The target was a class I SAM-dependent DNA methyltransferase from the bacterium Nioella. Its binding site was a surface of helices and loops where a small hydrophobic patch lay beside several basic side chains.

Target sequence: MARSFLDSTYDLTDPQDVKAHYDKWAASYDAEIMENGYALPRRAAEALASLGLSPDVAILDVGCGTGLSAVAFAKAGFSLFDGVDVSADMMAVAEKRAIYRNLTLTEPGAPLPEGAYDVIAGVGVLGHGAAPPELIDLMVDALKPGMLLLYSLNDKALADPGYASKVAANKARADLVLRLEEHGDHLPGIGLKSTVYVFEKT

The starting design was a 77-residue minibinder: SEEEKEEIRRLAEAILEEAEAEGYEDIFRIVAGHLSKMEGLTDEDYDELVALLSPEFDEEQREDLRAAIDVIKARRR

Backbone model:
Amino acid sequence: MARSFLDSTYDLTDPQDVKAHYDKWAASYDAEIMENGYALPRRAAEALASLGLSPDVAILDVGCGTGLSAVAFAKAGFSLFDGVDVSADMMAVAEKRAIYRNLTLTEPGAPLPEGAYDVIAGVGVLGHGAAPPELIDLMVDALKPGMLLLYSLNDKALADPGYASKVAANKARADLVLRLEEHGDHLPGIGLKSTVYVFEKT
Amino acid sequence: SEEEKEEIRRLAEAILEEAEAEGYEDIFRIVAGHLSKMEGLTDEDYDELVALLSPEFDEEQREDLRAAIDVIKARRR
């Protein structure tokens, strides 16, 4: 029996293999991850909502994929979303949701728009088989004082010093204040958990 | 106008027809999909749509309806 796309994801290391993997996965992605109880988008949305933000904030959804994060944010009371992703086929699914104001296809490693949003959110985008730790730096580089940065890391990624050192560095920065750190369910169908981080740039 | 009200009734009916076909799942997607094809809706039009749909939806579905409206309005401005 052929391996599922989810089973293969955690073996990927090359950015070009990652892009190709998600392009092939796009048609069945939502069904497969929901079958495994994907909890992260709801957890990320609840984290932001707990901070008392205006519902009018503009959110950049980095690695937006099929758009599940923005749906969760919308259900939590937010309404203004732009999305970026490297996978055209994933974004074609997101476009059909009619939820994003703008969807932009990017290349891995491309800088993000600096100071253009109130929140930069990387929900489920970081880890093995997804974006490398350097994306954390790109997201931080796009922050201006007053902006929030939300990102998640699953437990497999946190066991990797590459990702763990980026989190530690962010916690050590004088210009970033940790507002929230919550560990919880990610894909309970495969026993995977993740941590949601929210930082404020000062 | 009576023509605008009739247009909103047809929109509500189309939304309910698709919702029934989908087992009342994913109300957010259904509503946002229909609204994204419409232009020139006023706040009064959205209020009327909510009034027509709310009796047919439970509390969670009403929240999805409002979320979809808020998103559609935000992306157009």

All structures and binding effects described here were predicted by computation, and none was measured in a laboratory.

The target's Val71, Ala74 and Ile99 formed the patch, with Lys75, Lys96, Arg97 and Arg101 nearby. The binder approached with Phe28 from helix 2 and with Asp64, Ala67, Val71, Ala74 and Arg75 from helix 4. Each mutant was made from the current lead, the best design so far, and compared with it.

## Mutant 1: position 64

The binder's aspartate 64, which formed a salt bridge with target Lys75, was mutated to asparagine. Predicted binding was diminished, and the mutation was dropped. The binder could no longer be placed reliably on the target. Asparagine has nearly the shape of aspartate but no charge, which suggested that the charge mattered.

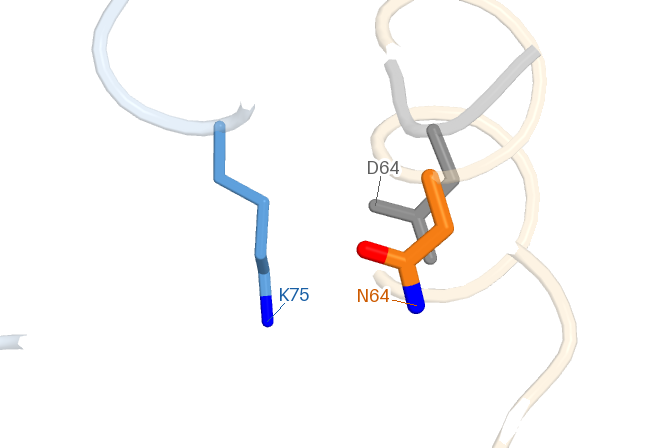
Aspartate 64 to asparagine near target Lys75, with the old side chain in gray, the new one in orange and the target in blue. Only one of the repeated predictions is pictured each time, with dashes for its possible hydrogen bonds; only those that persist from model to model count as bonds in the text.

## Mutant 2: position 36

Serine 36, on binder helix 2, only grazed target Ala98. Following its mutation to alanine, the binder was expected to bind about as tightly as the current lead, which was retained. Alanine made the same marginal contact, so the hydroxyl probably contributed little. Elsewhere, binder Arg75 lost its packing against target Arg101.

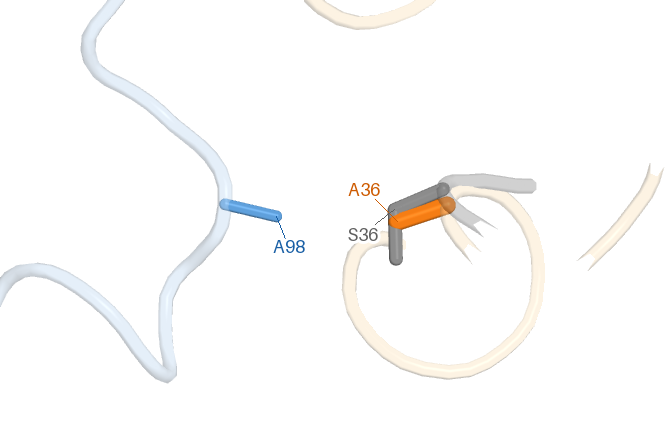
Serine 36 to alanine beside target Ala98.

## Mutant 3: positions 71 and 75

This mutant changed binder valine 71 to asparagine and arginine 75 to glutamate. The valine had rested on target Ser79 and Ile99, while the arginine lay against target Ala98 and Arg101 and hydrogen-bonded to the Ala98 backbone. With both introduced, the prediction was far looser binding, and the pair was discarded.

No dependable binding geometry emerged. A polar amide would suit the target's Ile99 poorly, and a glutamate side chain cannot donate a hydrogen bond, but the two effects could not be separated.

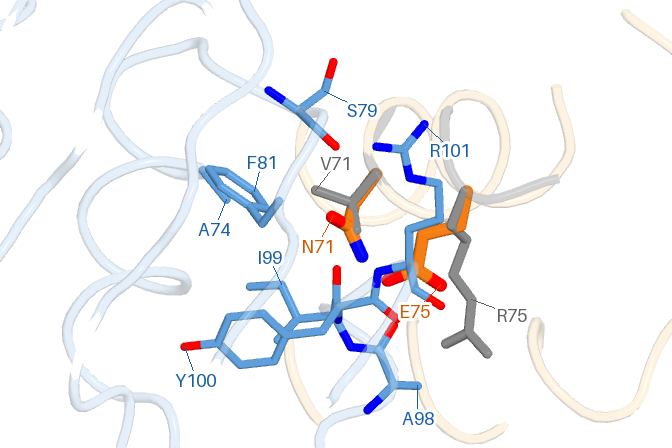
Valine 71 to asparagine and arginine 75 to glutamate, laid onto the earlier pose near target Ser79, Ala98, Ile99 and Arg101.

## Mutant 4: positions 36 and 74

Binder serine 36, at the fringe of target Ala98, and alanine 74, against target Ser79, were both mutated to valine. Here the mutations kept modelled binding about steady, and neither was kept.

Binder Val36 still only brushed Ala98, while Val74 reached target Leu80 as well as Ser79. The binder's Asp26 and Arg29 engaged target Arg97, and its Glu60 paired with target Lys75. Losses may have offset these gains, since binder Phe28 left target Ala74 and binder Arg75 stopped packing against target Ala98 and Arg101.

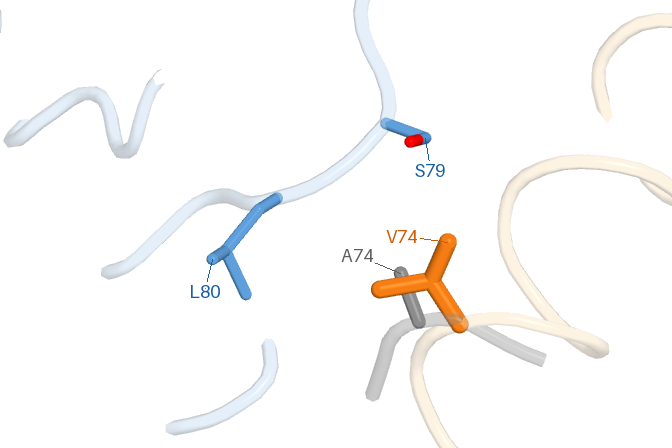
Alanine 74 to valine beside target Ser79 and Leu80.

## Mutant 5: positions 28 and 74

Binder phenylalanine 28, which covered target Val71, Ala74 and Ile99, was mutated to alanine, and binder alanine 74, against target Ser79, to methionine. Taken together, the mutations appeared to disfavor binding strongly in the prediction, and they were set aside. The binder's placement became uncertain. Stripping the ring from the hydrophobic patch was a plausible cause, though the bulkier methionine may have contributed.

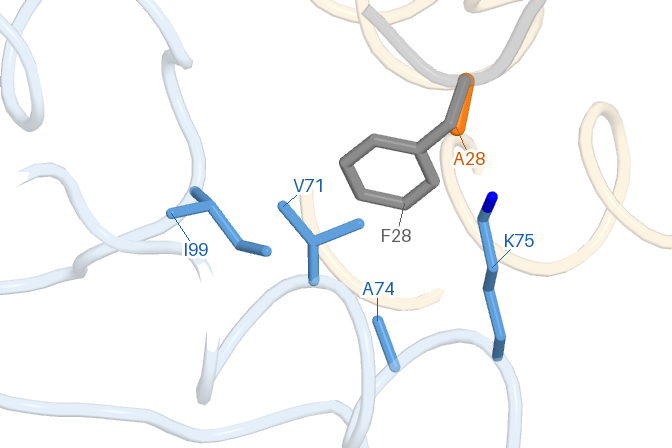
Phenylalanine 28 to alanine, laid onto the earlier pose near target Val71, Ala74, Lys75 and Ile99.

## Mutant 6: positions 32 and 64

Here alanine 32 to leucine and aspartate 64 to leucine were examined. The binder's alanine had lightly touched target Arg97 and Ala98, and its aspartate had paired with target Lys75. Computed binding was greatly diminished, and the current lead stood. No trustworthy complex was obtained. Leucine 64 could not form the salt bridge, and leucine 32 may have crowded the interface.

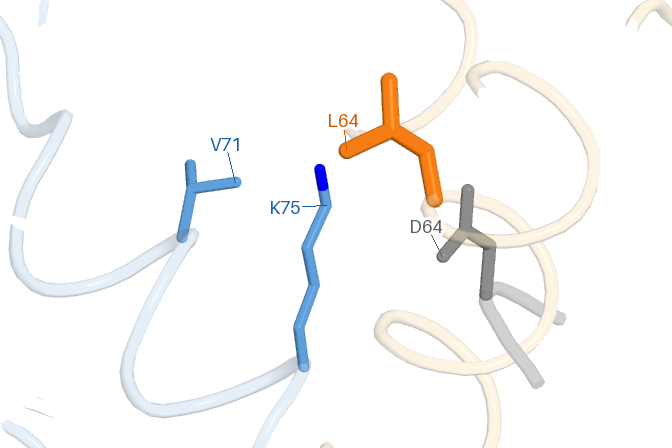
Aspartate 64 to leucine near target Val71 and Lys75.

## Mutant 7: position 64

Binder aspartate 64, the partner of target Lys75, was next mutated to glutamine. Following this change, the binder was predicted to bind far less tightly, so aspartate stayed. The mutant had no well-defined position on the target. As with asparagine, a neutral amide seemed unable to stand in for a carboxylate facing lysine.

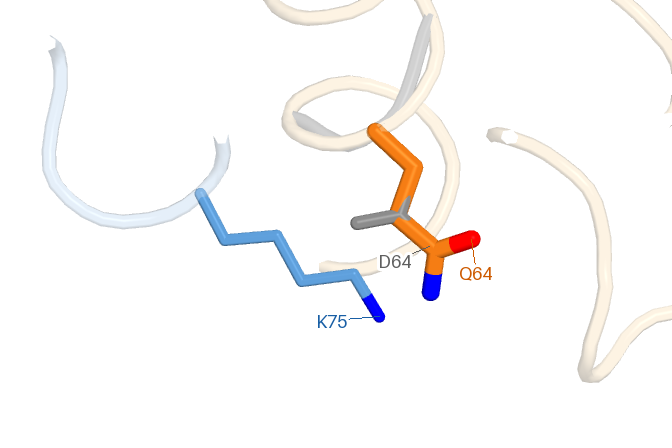
Aspartate 64 to glutamine, laid onto the earlier pose near target Lys75.

## Mutant 8: position 32

Binder alanine 32, which skimmed target Arg97 and Ala98, was mutated to glycine. Once this was introduced, the model showed tighter binding, and the mutant became the current lead.

Glycine touched the same residues just as lightly, so the contacts did not explain the gain. Although glycine usually destabilizes a helix, removing the methyl group may have let helix 2 settle more comfortably against the target.

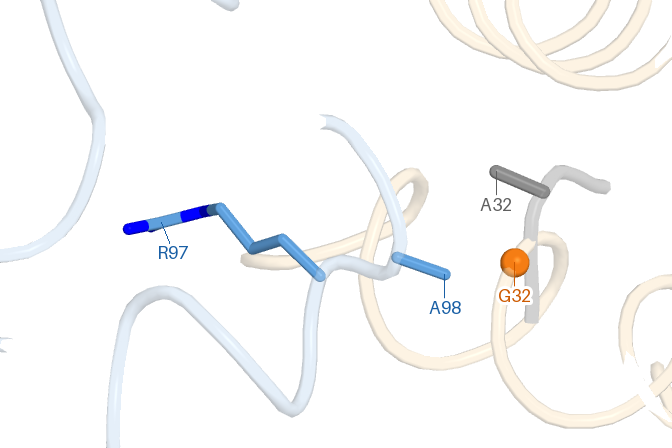
Alanine 32 to glycine beside target Arg97 and Ala98.

## Mutant 9: position 26

In the current lead, aspartate 26 reached from a binder loop to form a salt bridge with target Arg97. Here its mutation to glutamate lowered predicted binding and was rejected. Glu26 made no lasting contact with the target. The charge was unchanged, so the extra methylene probably put the carboxylate out of position.

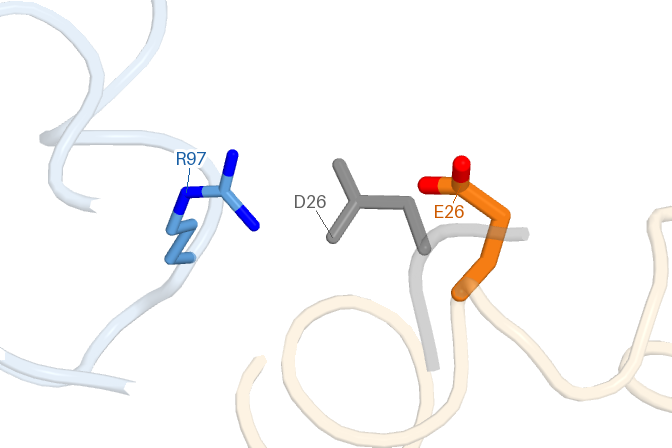
Aspartate 26 to glutamate near target Arg97.

## Mutant 10: positions 29 and 75

Binder arginine 29 was mutated to methionine and arginine 75 to leucine. The former had lain along target Lys96 and Arg97, and the latter had touched target Arg101 and hydrogen-bonded to the Ala98 backbone. As a pair, the mutations appeared to weaken computed binding severely, and they were not adopted. With no credible arrangement of the complex to inspect, the loss could not be assigned to either.

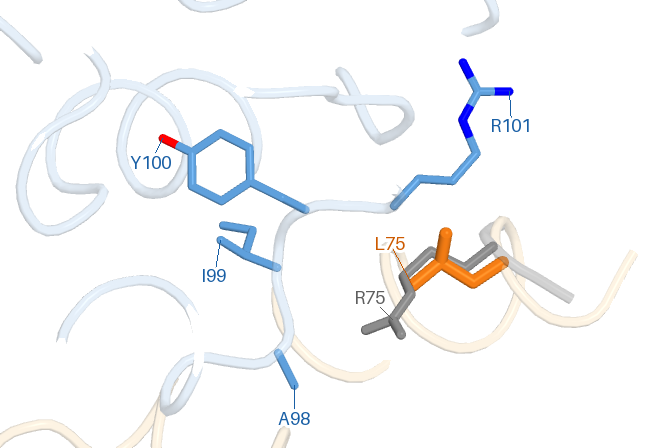
Arginine 75 to leucine, laid onto the earlier pose near target Ala98, Ile99, Tyr100 and Arg101.

## Mutant 11: positions 29 and 70

Here arginine 29 to methionine was examined with aspartate 70 to asparagine. Binder Arg29 had leaned on target Lys96 and Arg97, and Asp70, on helix 4, had scarcely reached target Ser79. Predicted binding was enhanced, and both mutations were carried forward.

Met29 kept the arginine's packing partners, and Asn70 brushed target Gly77, Phe78 and Ser79. Binder Asp26 also came near the like-charged target Asp30. Methionine may have preserved the packing while relieving repulsion from the basic target residues, although Asn70 could have shared in the gain.

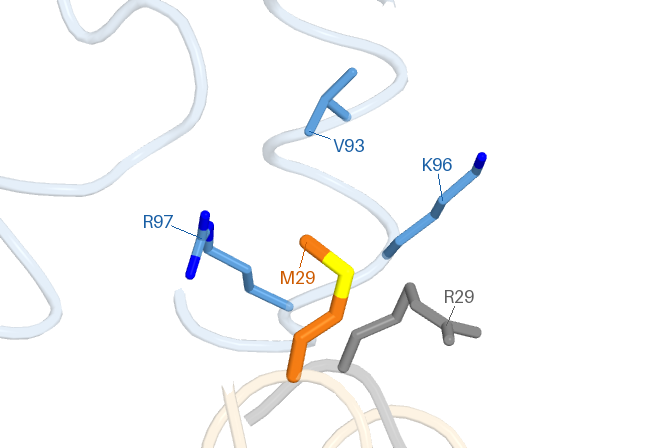
Arginine 29 to methionine near target Val93, Lys96 and Arg97.

## Mutant 12: position 28

Binder phenylalanine 28, seated on target Val71, Ala74 and Ile99, was mutated to serine. Following the mutation, the binder was expected to bind less tightly, and phenylalanine was retained.

Ser28 still touched target Val71 and hydrogen-bonded to target Arg97, while binder Arg75 gained a hydrogen bond to the backbone of target Tyr100. These bonds apparently did not repay the lost hydrophobic cover.

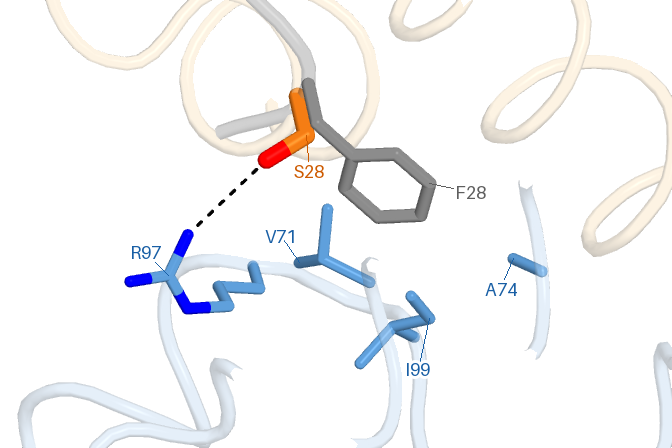
Phenylalanine 28 to serine near target Val71, Ala74, Arg97 and Ile99.

## Mutant 13: positions 60 and 75

Binder glutamate 60, on helix 4 and salt-bridged to target Lys75, was mutated to aspartate, and arginine 75, hydrogen-bonded to the backbone of target Ala98, to valine. Introducing both gave much looser modelled binding, and the current lead was unchanged. The binding geometry was unresolved. The shorter acid may have fallen short of the lysine, or the β-branched valine may have suited its helical site poorly.

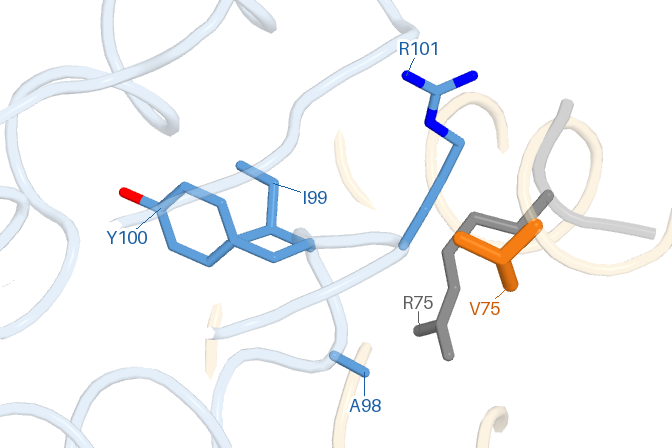
Arginine 75 to valine, laid onto the earlier pose near target Ala98, Ile99, Tyr100 and Arg101.

## Mutant 14: position 32

Binder glycine 32, in faint contact with target Arg97 and Ala98, was mutated back to alanine. Here the reversion sharply lowered predicted binding, so glycine remained.

Alanine's own contacts were similar, but binder Asp26 lost its salt bridge to target Arg97 and its proximity to target Asp30, and binder Met29 left target Lys96. The methyl group seemed to shift neighboring binder residues away from their partners.

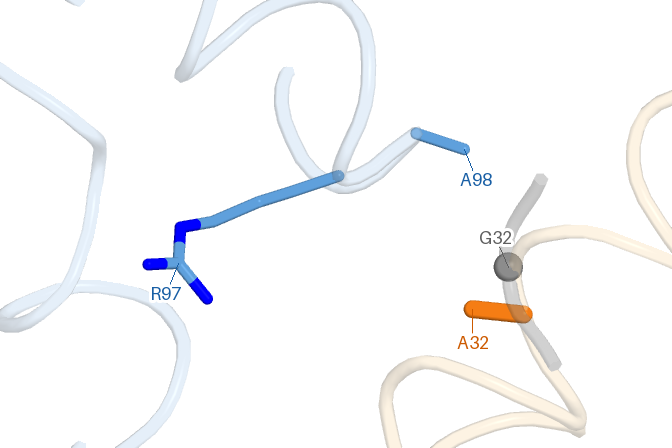
Glycine 32 to alanine beside target Arg97 and Ala98.

## Mutant 15: positions 28 and 29

Binder phenylalanine 28 was mutated to glutamate and methionine 29 to aspartate. The ring had covered target Val71, Ala74 and Ile99, and the methionine had met target Lys96 and Arg97. Taken together, the mutations appeared highly unfavorable to predicted binding and were discarded.

No reliable complex resulted. Despite the basic residues nearby, the acids probably sacrificed too much nonpolar packing, and burying a charge on the patch would be costly.

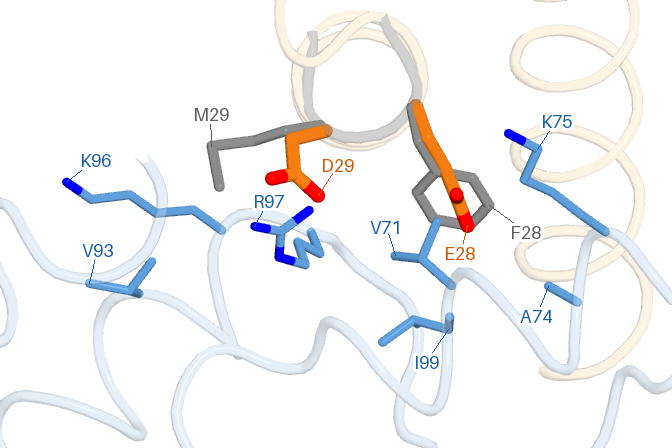
Phenylalanine 28 to glutamate and methionine 29 to aspartate, laid onto the earlier pose near target Val71, Ala74, Lys96, Arg97 and Ile99.

## Mutant 16: position 28

Here phenylalanine 28 to tyrosine was examined, again at the binder position facing target Val71, Ala74 and Ile99. Computed binding was enhanced, and the mutant became the current lead.

Tyr28 stayed on target Val71 and Ile99 and exchanged contact with Ala74 for contact with Arg97. An aromatic ring with a polar tip plausibly suited a hydrophobic patch with a charged rim.

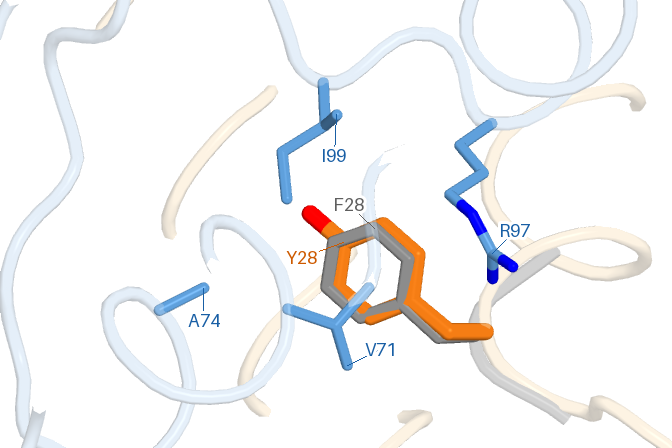
Phenylalanine 28 to tyrosine near target Val71, Ala74, Arg97 and Ile99.

## Mutant 17: positions 1 and 75

Binder serine 1, which had no persistent target contact, was mutated to glycine, and arginine 75, hydrogen-bonded to the backbone of target Ala98, to leucine. Following these mutations, the binder was predicted to bind more tightly, and both were kept.

Gly1 remained unengaged, while Leu75 gave up the hydrogen bond and settled against target Arg101. A neutral side chain there may have avoided repulsion between arginines, though its effect was not isolated. Met29 and Leu75 had fared badly together in mutant 10, so their value seemed to depend on the surrounding sequence, in a way the contacts did not explain.

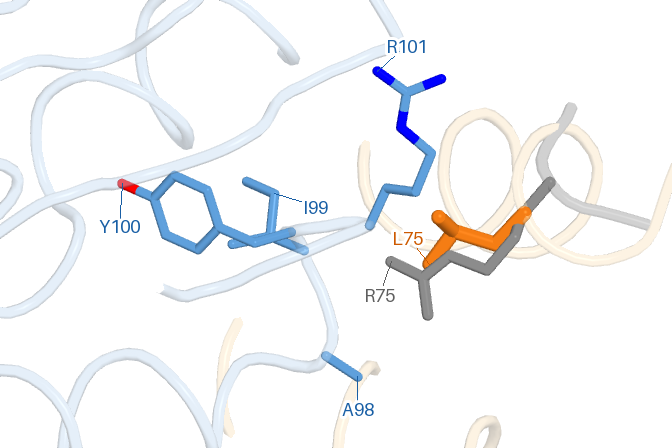
Arginine 75 to leucine near target Ala98, Ile99, Tyr100 and Arg101.

## The resulting design

Mutant 17 was the best design overall, with a confidently modelled interface and far better predicted binding than the start. Its changed residues were Gly1, Tyr28, Met29, Gly32, Asn70 and Leu75.

Final sequence: GEEEKEEIRRLAEAILEEAEAEGYEDIYMIVGGHLSKMEGLTDEDYDELVALLSPEFDEEQREDLRAAINVIKALRR

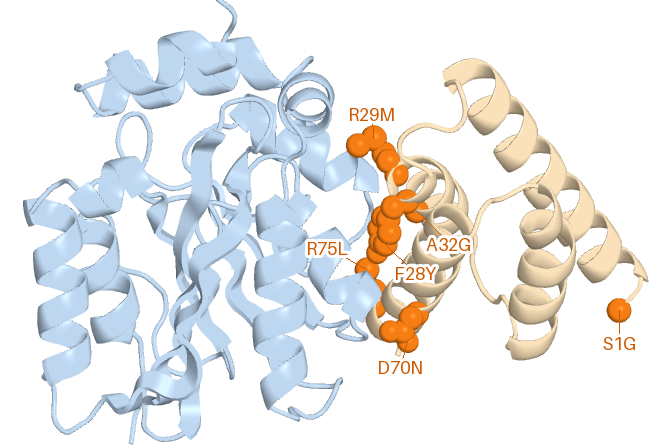
The whole final complex, with the target in pale blue, the binder in pale orange and the side chains that differ from the start as orange spheres.

The predictions favored an aromatic residue at binder position 28, tyrosine above phenylalanine, over target Val71 and Ile99. They favored glycine at position 32, opposite target Arg97 and Ala98, and aspartates at positions 26 and 64 to pair with target Arg97 and Lys75, respectively. Binder Glu60 also paired with Lys75, while binder Ala67 and Val71 supplied compact nonpolar packing, though none of these was tested alone. Uncharged, hydrophobic side chains at binder positions 29 and 75 lay well against the target's basic rim, but they were favored only alongside other mutations and not in every background.

The predictions disfavored small or acidic replacements for the binder's ring at 28, added bulk at 32, a longer acid at 26 and neutral residues at 64. Glutamate and valine at 75 and asparagine at 71 also warranted caution, having appeared only in double mutants with much weaker predicted binding.